# Mutating a nanobody against a Bacteroidota MIP18 family-like protein

The target, a MIP18 family-like domain-containing protein from Bacteroidota, has this sequence: MIISLTEPYSNEKLKAQQALYNVIDPELFVNVVDLGLIYEIAFGDDDSISVTMTLSTPHCPMGEAITNGVKNALEMTFPGKKADINLTFDPPWSFEMLTEEGRAQLGV

The binder, a 115-residue nanobody (VHH), starts as: EVQLVESGGGLVQTGDSLRLSCAASGSSFSINSYAWFRQAPGKQRELVARVSSEGSTLYADFAKVRFTISRDTAKQTVYLQMSSLRPEDTAVYYCAVGNSVSVYWGQGTQVTVSS

Structure prediction before any mutation:
Amino acid sequence: MIISLTEPYSNEKLKAQQALYNVIDPELFVNVVDLGLIYEIAFGDDDSISVTMTLSTPHCPMGEAITNGVKNALEMTFPGKKADINLTFDPPWSFEMLTEEGRAQLGV
Amino acid sequence: EVQLVESGGGLVQTGDSLRLSCAASGSSFSINSYAWFRQAPGKQRELVARVSSEGSTLYADFAKVRFTISRDTAKQTVYLQMSSLRPEDTAVYYCAVGNSVSVYWGQGTQVTVSS
């Protein structure tokens, strides 16, 4: 995910991305940012955080752990805000979504 | 709640071997994946090796030849066999367990490799 320094809430989005590096997929043990699972983070004027994200497969058995990890990390980082997870599979995840670091950690 | 206890760390010499163990206890869960991470002073924590819930393994490049991850599913224990140790392997080694609820971390065990 790329964050422009001039877009609305850019500082909050950068802080959120940094926090999400600590959220690790419990099967792959790679953080959700380097896995390319995070499509968008949006901050609302009503103390809301909306995360659009995916999983590597629609039936990932670790899916709840991953989405709860994202929610909890953001709510700890931004006390008083509520994070909602919008899980999507459009586009479906693929290996092309990995960062260079994610590819290195997975050996692909 | 899951508790993880690492053991097997210590001070060794360059070229020595060492076997780390990590026993998981606490809440019941039927599927676990395991990993070893390490963190040297002033560096970020890095993956050493993992074994998936289905038994497949993956190693960091520095570990591929010299280290072996294994597990005993009945004892909920993961091992890291380290051979040909080098001073750059000096770090706190952490085990991690992943399941459908969360990732859980041990307190870490110090491995120090002297020249």
């Amino acid at each position: 995910m790329i964050i422009s320094l001039t877009e609305p809430y850019s500082n909050e989005k950068l802080k959120a991305q940094q926090a999400l590096y600590n959220v690790i997929d419990p099967e792959l043990f790679v953080n959700v940012v380097d896995l390319g699972l995070i499509y968008e983070i949006a901050f609302g004027d009503d103390d809301s955080i909306s995360v659009t994200m995916t999983l590597s497969t629609p039936h990932c058995p670790m899916g709840e752990a991953i989405t709860n990890g994202v929610k909890n990390a953001l709510e700890m980082t931004f006390p008083g805000k509520k994070a909602d997870i919008n899980l999507t599979f459009d586009p479906p995840w693929s290996f092309e979504m990995l960062t260079e670091e994610g590819r290195a950690q997975l050996g692909v | 709640e899951v508790q993880l206890v690492e053991s097997g760390g210590g001070l060794v010499q360059t070229g020595d071997s060492l076997r780390l163990s990590c026993a998981a206890s606490g809440s019941s869960f039927s599927i676990n994946s395991y990993a070893w991470f390490r963190q040297a002073p002033g560096k970020q924590r890095e993956l050493v090796a993992r074994v998936s819930s289905e038994g497949s393994t993956l190693y960091a490049d520095f570990a591929k030849v010299r280290f072996t991850i294994s597990r005993d599913t009945a004892k909920q224990t993961v091992y890291l066999q380290m051979s040909s140790l080098r001073p750059e392997d000096t770090a706190v080694y952490y085990c991690a367990v992943g399941n459908s609820v969360s990732v859980y971390w041990g307190q870490g065990t110090q491995v120090t490799v002297s020249s």

Residues are numbered sequentially along each chain, not by an antibody scheme. The site centers on a target loop carrying Ile24, Pro26, Glu27, Leu28 and Phe29, flanked by Met62, Ala65 and the C-terminal helix bearing Leu106. The nanobody meets it with all three CDRs and framework residue Phe37.

All structures and outcomes here are computed, and none has been checked by experiment. Each mutant is built on and compared with the template, the best design so far.

## 1. S53D, S102G, V103Q

This mutant is a large predicted loss, with no reliable pose. In the template, CDR2's Ser53 hydrogen-bonds to target Glu27, CDR3's Val103 rests against target Ile24 and Pro26, and Ser102 skims Pro26 and Ala65. Aspartate may repel Glu27, and glutamine brings a polar group to a nonpolar patch, but the effects cannot be separated.

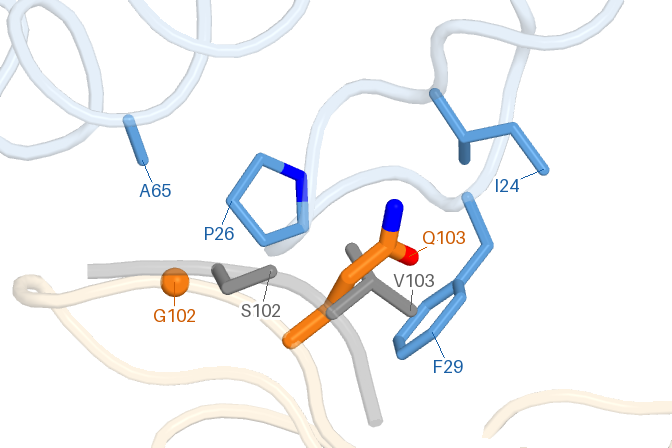
V103Q and S102G near target Ile24, Pro26, Phe29 and Ala65, with old side chains gray, new ones orange and target residues blue. Throughout, dashed lines are the polar contacts of just the one model drawn; the text follows the consensus of the predictions, so the two can differ.

## 2. S53D, N99Y, S102T

These mutations are computed to be strongly unfavorable, and the complex becomes uncertain. Asp53 again puts an acid where serine bonded to target Glu27. CDR3's Asn99 only brushes target Pro26, Met62 and Ala65, yet a tyrosine ring might not fit there, and Thr102 adds bulk nearby.

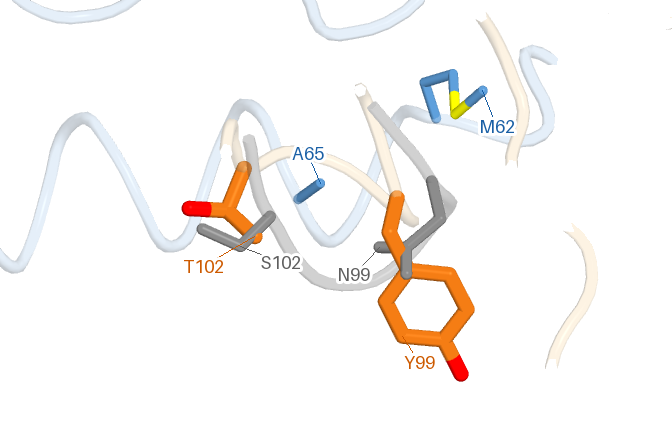
N99Y and S102T laid onto the template's pose, beside target Met62 and Ala65.

## 3. S53K, A96L, V103W

The result is a large predicted loss, without a credible docking. Lysine could in principle pair with target Glu27, but it gives up the short hydroxyl of Ser53. Binder Ala96 already touches target Phe29, and Val103 touches Ile24 and Pro26, so enlarging both may overfill the interface.

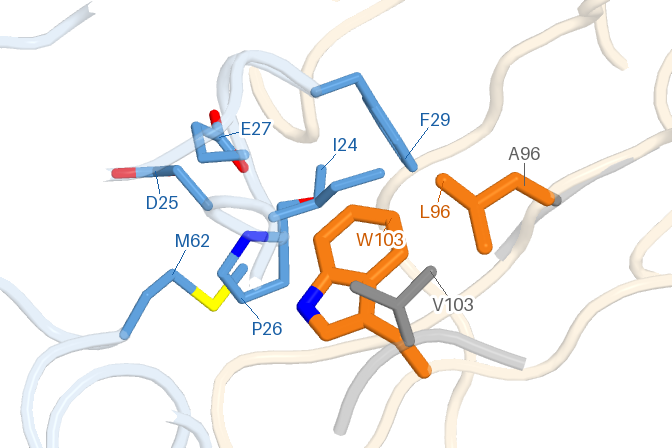
V103W and A96L laid onto the template's pose, around target Ile24, Pro26 and Phe29.

## 4. I31D, S33A, N99T

This combination is a predicted gain and becomes the template. In CDR1, Ala33 loses serine's hydrogen bond to the backbone of target Pro26 but stays against Glu27 and Phe29, where a methyl group may suit the aromatic ring. Asp31 grazes target Met62, whereas isoleucine had no steady partner, and Thr99 keeps asparagine's light contacts. No single mutation can take the credit.

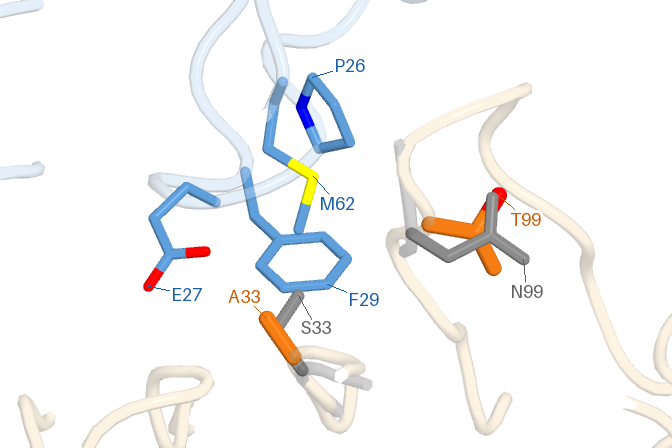
S33A and N99T beside target Pro26, Glu27, Phe29 and Met62.

## 5. R50E, S52E, T99R

A large predicted loss follows, and the nanobody has no dependable placement. CDR2's Arg50 lies against target Leu28 and Phe29, with Ser52 at the edge of Glu27. Two glutamates so near that acid probably repel it, while Arg99 may crowd the target around Met62.

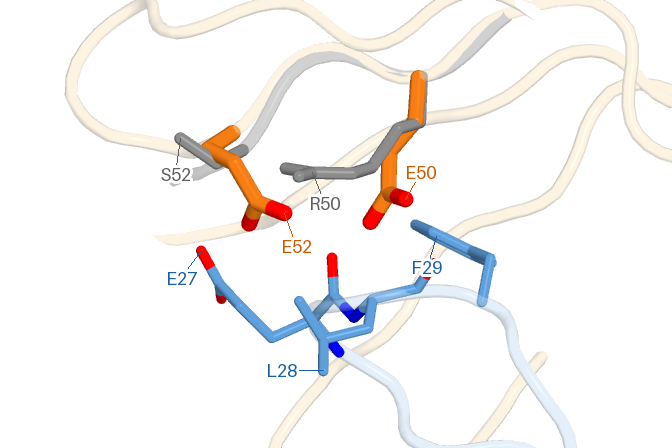
R50E and S52E laid onto the template's pose, near target Glu27, Leu28 and Phe29.

## 6. A33S, T99G

The pair is computed to be very unfavorable, leaving the pose unresolved. Binder Ser33, next to target Glu27 and Phe29, was compatible with docking in the starting design. Suspicion therefore falls on Gly99, or on the combination: glycine removes a side chain near target Pro26, Met62 and Ala65 and may loosen CDR3.

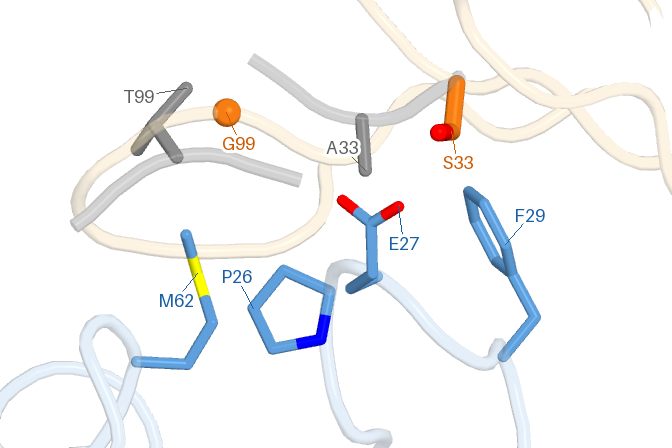
A33S and T99G near target Pro26, Glu27, Phe29 and Met62.

## 7. V101T, S102G

These CDR3 mutations are computed to be favorable and are carried forward. Both positions remain marginal, Thr101 by target Ala65 and Gly102 by Pro26 and Ala65. The differences lie elsewhere: framework Leu47 now meets target Phe29 and Gln105, and CDR2's Tyr59 forms a backbone-to-backbone hydrogen bond with target Gly107.

Meanwhile binder Arg50 leaves target Leu28, and Ser100 loses its backbone bond to target Ala65. Perhaps the altered loop lets the nanobody settle toward the target's C-terminus.

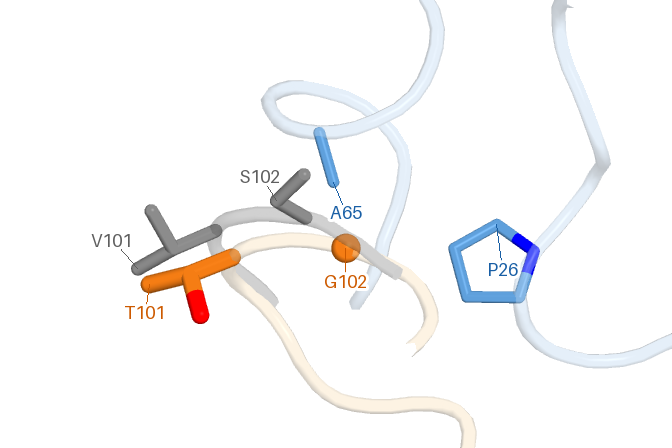
S102G and V101T beside target Pro26 and Ala65.

## 8. R50W, S53K

Here the predicted loss is large, and no convincing complex forms. Tryptophan might stack with target Phe29, but it is broader and stiffer than the arginine lying there. Lys53 also removes the serine that bonds to target Glu27, so either mutation could be responsible.

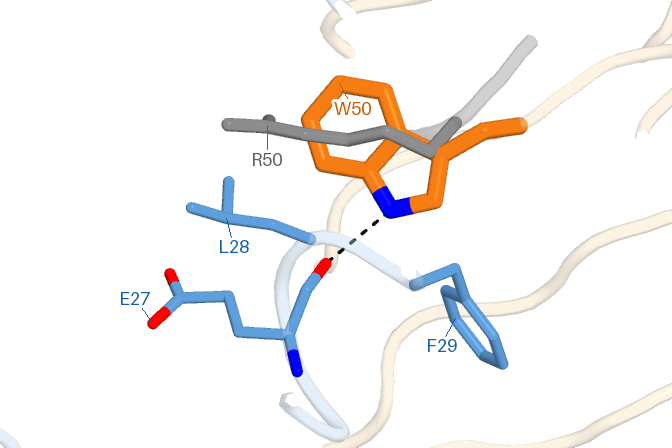
R50W near target Glu27, Leu28 and Phe29.

## 9. S30D, S56D

This mutant is computed to be essentially neutral, and the template stays. Neither binder position, in CDR1 and CDR2 respectively, holds a steady target contact before or after. Added negative charge seems tolerable away from the interface.

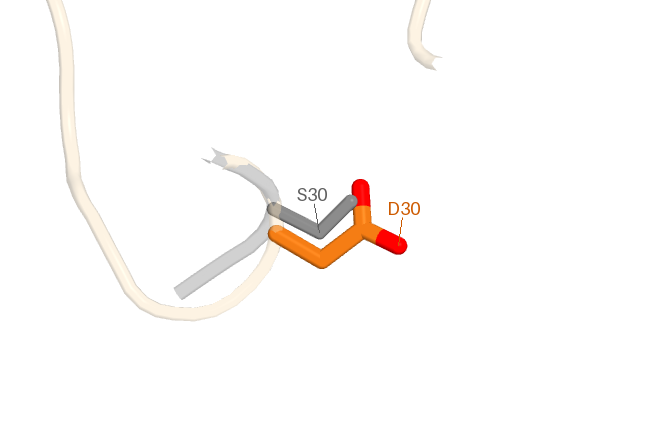
S30D, with no target residue close enough to be drawn.

## 10. S52R, Y59H, G98E

Together these give a large predicted loss and no trustworthy pose. CDR3's Gly98 sits just off target Pro26, Phe29 and Met62, a nonpolar setting that may not accommodate glutamate. Arg52 could have paired with nearby target Glu27, but no benefit shows. Binder Tyr59 bonds to target Gly107 through its backbone, so any effect of histidine is probably indirect.

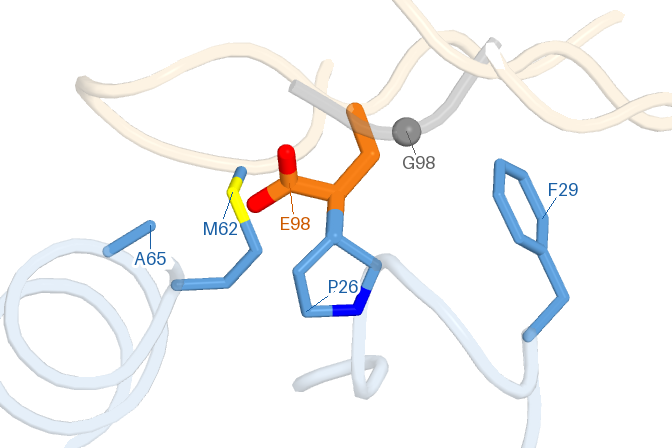
G98E among target Pro26, Phe29, Met62 and Ala65.

## 11. A33I, R50Y, Y59V

The mutant is computed to be highly unfavorable, with its docking in doubt. Binder Ala33 and Arg50 both touch target Phe29, and a branched chain plus a ring may crowd it despite their hydrophobic character. Val59 could also disturb the backbone that reaches target Gly107.

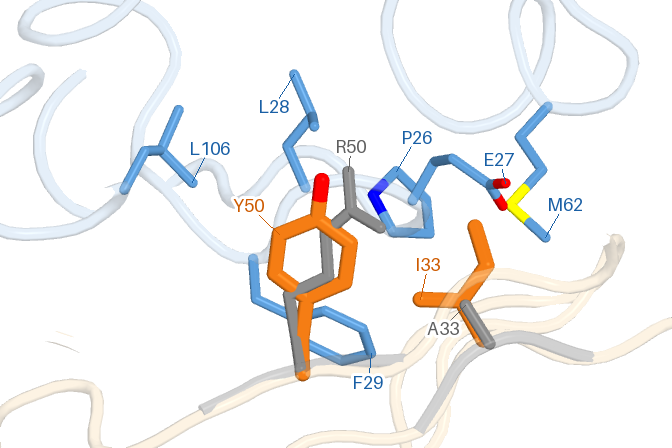
A33I and R50Y laid onto the template's pose, around target Glu27, Leu28 and Phe29.

## 12. A35V, A96M

These two bring a large predicted loss, and the model cannot place the nanobody with confidence. Both binder alanines, in CDR1 and CDR3, contact target Phe29. The replacements are still nonpolar, which points to size: the small side chains probably leave the hollow that the ring occupies.

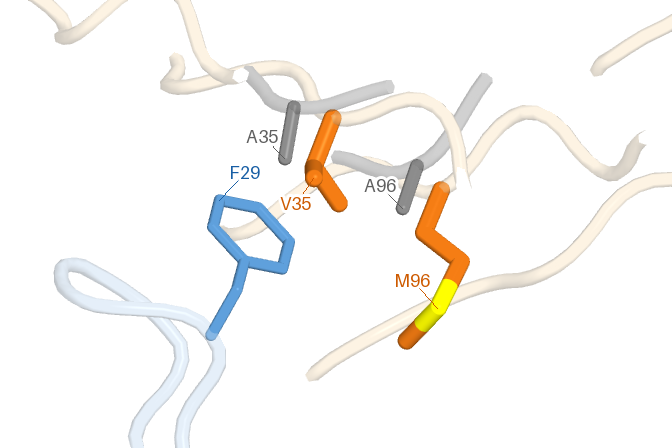
A96M and A35V next to target Phe29.

## 13. E54D, T101G

This pair is a predicted loss, though a pose survives. CDR2 position 54 has no steady target contact either way, and Gly101 grazes target Ala65 as threonine did. However, binder Leu47 loses target Phe29 and Gln105, Tyr59 loses its bond to Gly107, and Arg50 returns to Leu28. Much of the shift in mutant 7 is undone, possibly because another glycine changes how CDR3 sits.

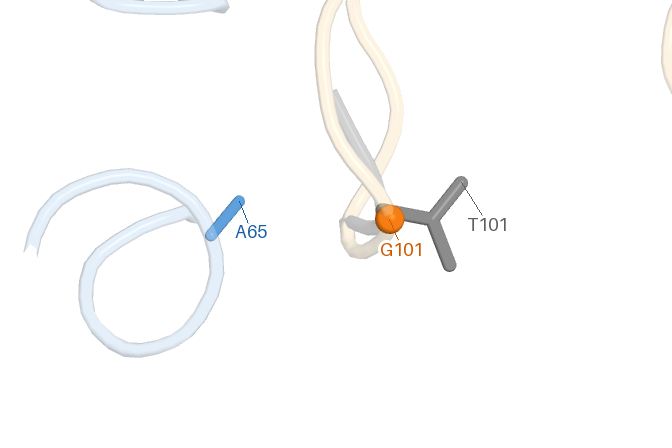
T101G beside target Ala65.

## 14. R50L, Y59I, G98D

The predicted loss is large, with no well-defined complex. Leu50 offers target Phe29 a nonpolar surface but lacks arginine's reach and charge. Asp98 puts an acid by target Pro26, Phe29 and Met62, and Ile59 alters the residue bonded to target Gly107. Any of them could contribute.

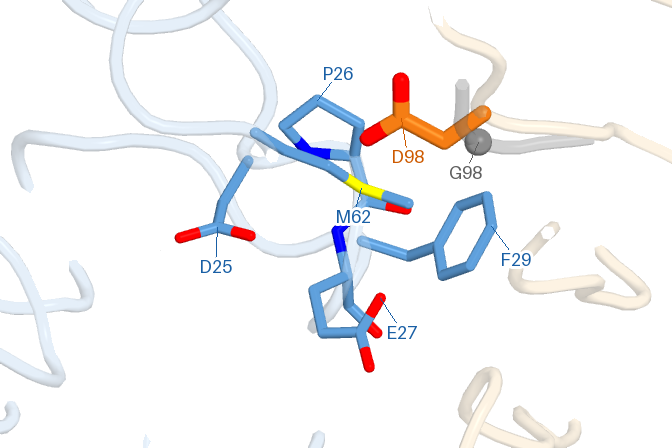
G98D laid onto the template's pose, near target Asp25, Pro26, Phe29 and Met62.

## 15. A35D, R50K, Y59H

This set is computed to be strongly unfavorable, and no clear pose emerges. Binder Asp35 would bury a charge against target Phe29, the likeliest problem. That leaves it unclear whether lysine could stand in for Arg50 beside the same ring, or histidine for Tyr59 near target Gly107.

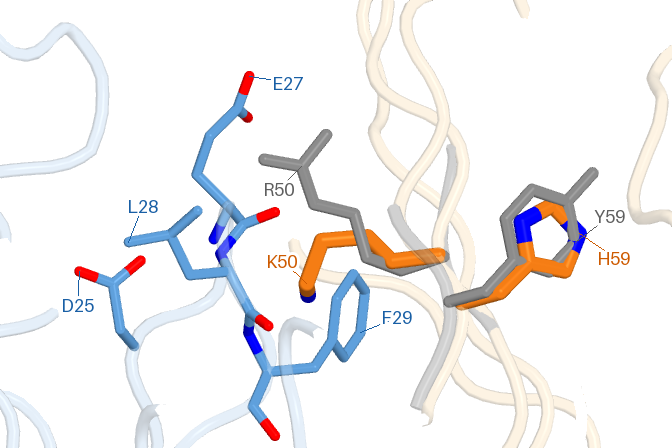
R50K and Y59H laid onto the template's pose, with target Glu27, Leu28 and Phe29.

## 16. L58F, G102R

The outcome is a predicted loss, with the complex still in place. CDR2's Phe58 spreads over target Gln105, Leu106 and Gly107, where leucine met only Leu106, while Arg102 stays at the fringe of Pro26 and Ala65. Binder Arg50 regains target Leu28 and hydrogen-bonds to the backbones of Leu28 and Gln105.

Against that, binder Leu47 loses target Phe29 and Gln105, and the Tyr59 bond to Gly107 goes. As in mutant 13, losing these accompanies a poorer result, which the new contacts apparently cannot offset.

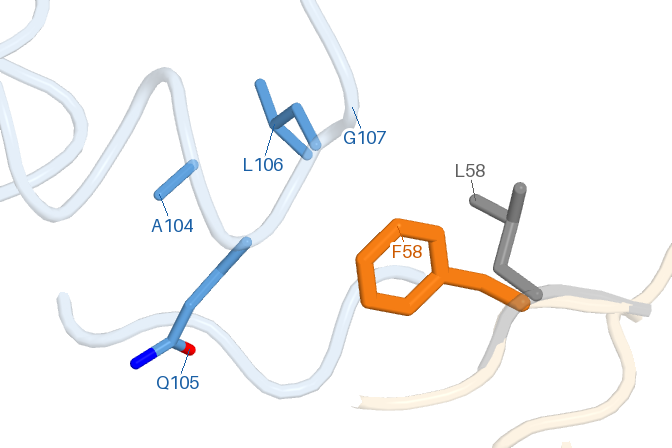
L58F beside target Ala104, Gln105, Leu106 and Gly107, with the old binder laid onto the new pose.

## What the predictions favor

The best design overall is mutant 7, which carries I31D, S33A, N99T, V101T and S102G: EVQLVESGGGLVQTGDSLRLSCAASGSSFSDNAYAWFRQAPGKQRELVARVSSEGSTLYADFAKVRFTISRDTAKQTVYLQMSSLRPEDTAVYYCAVGTSTGVYWGQGTQVTVSS

It is a large predicted gain over the start, with a moderately confident interface.

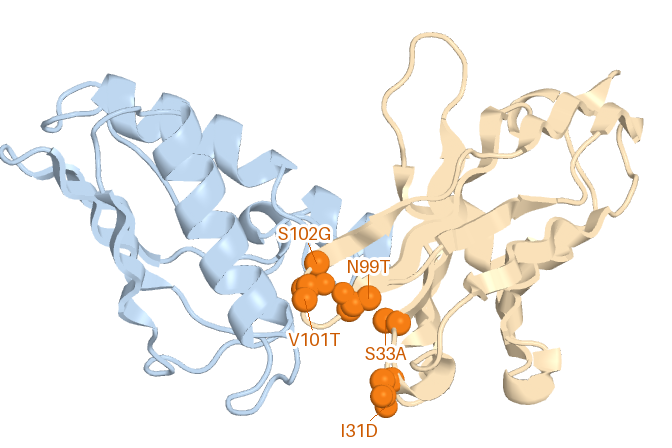
The final complex, target pale blue and binder pale orange, with side chains that differ from the start as orange spheres.

The predictions favor a close-fitting pocket for target Phe29, built from binder Ala33, Ala35 and Ala96 and lined by Phe37, Leu47, Arg50 and Val103. Beside it, binder Ser53 gives target Glu27 a small hydrogen-bonding partner, and Val103 gives Ile24 and Pro26 a compact nonpolar one.

They also favor engaging the target's C-terminus, largely through its backbone. In the final model, binder Tyr59 and Lys64 hydrogen-bond to Gly107, Ala60 to Gln105, and Asp61 to Ala104, while Leu58 rests on Leu106. In CDR3, Thr99, Thr101 and Gly102 go with this arrangement despite their own light contacts.

The changes to avoid are bulk or charge in the Phe29 pocket, acids near target Glu27 or at binder Gly98, and replacing binder Arg50, Ser53 or Tyr59. Each of these was tried only alongside other mutations, so the warnings are inferences. Extra charge appears safest at outlying binder positions such as 30 and 56.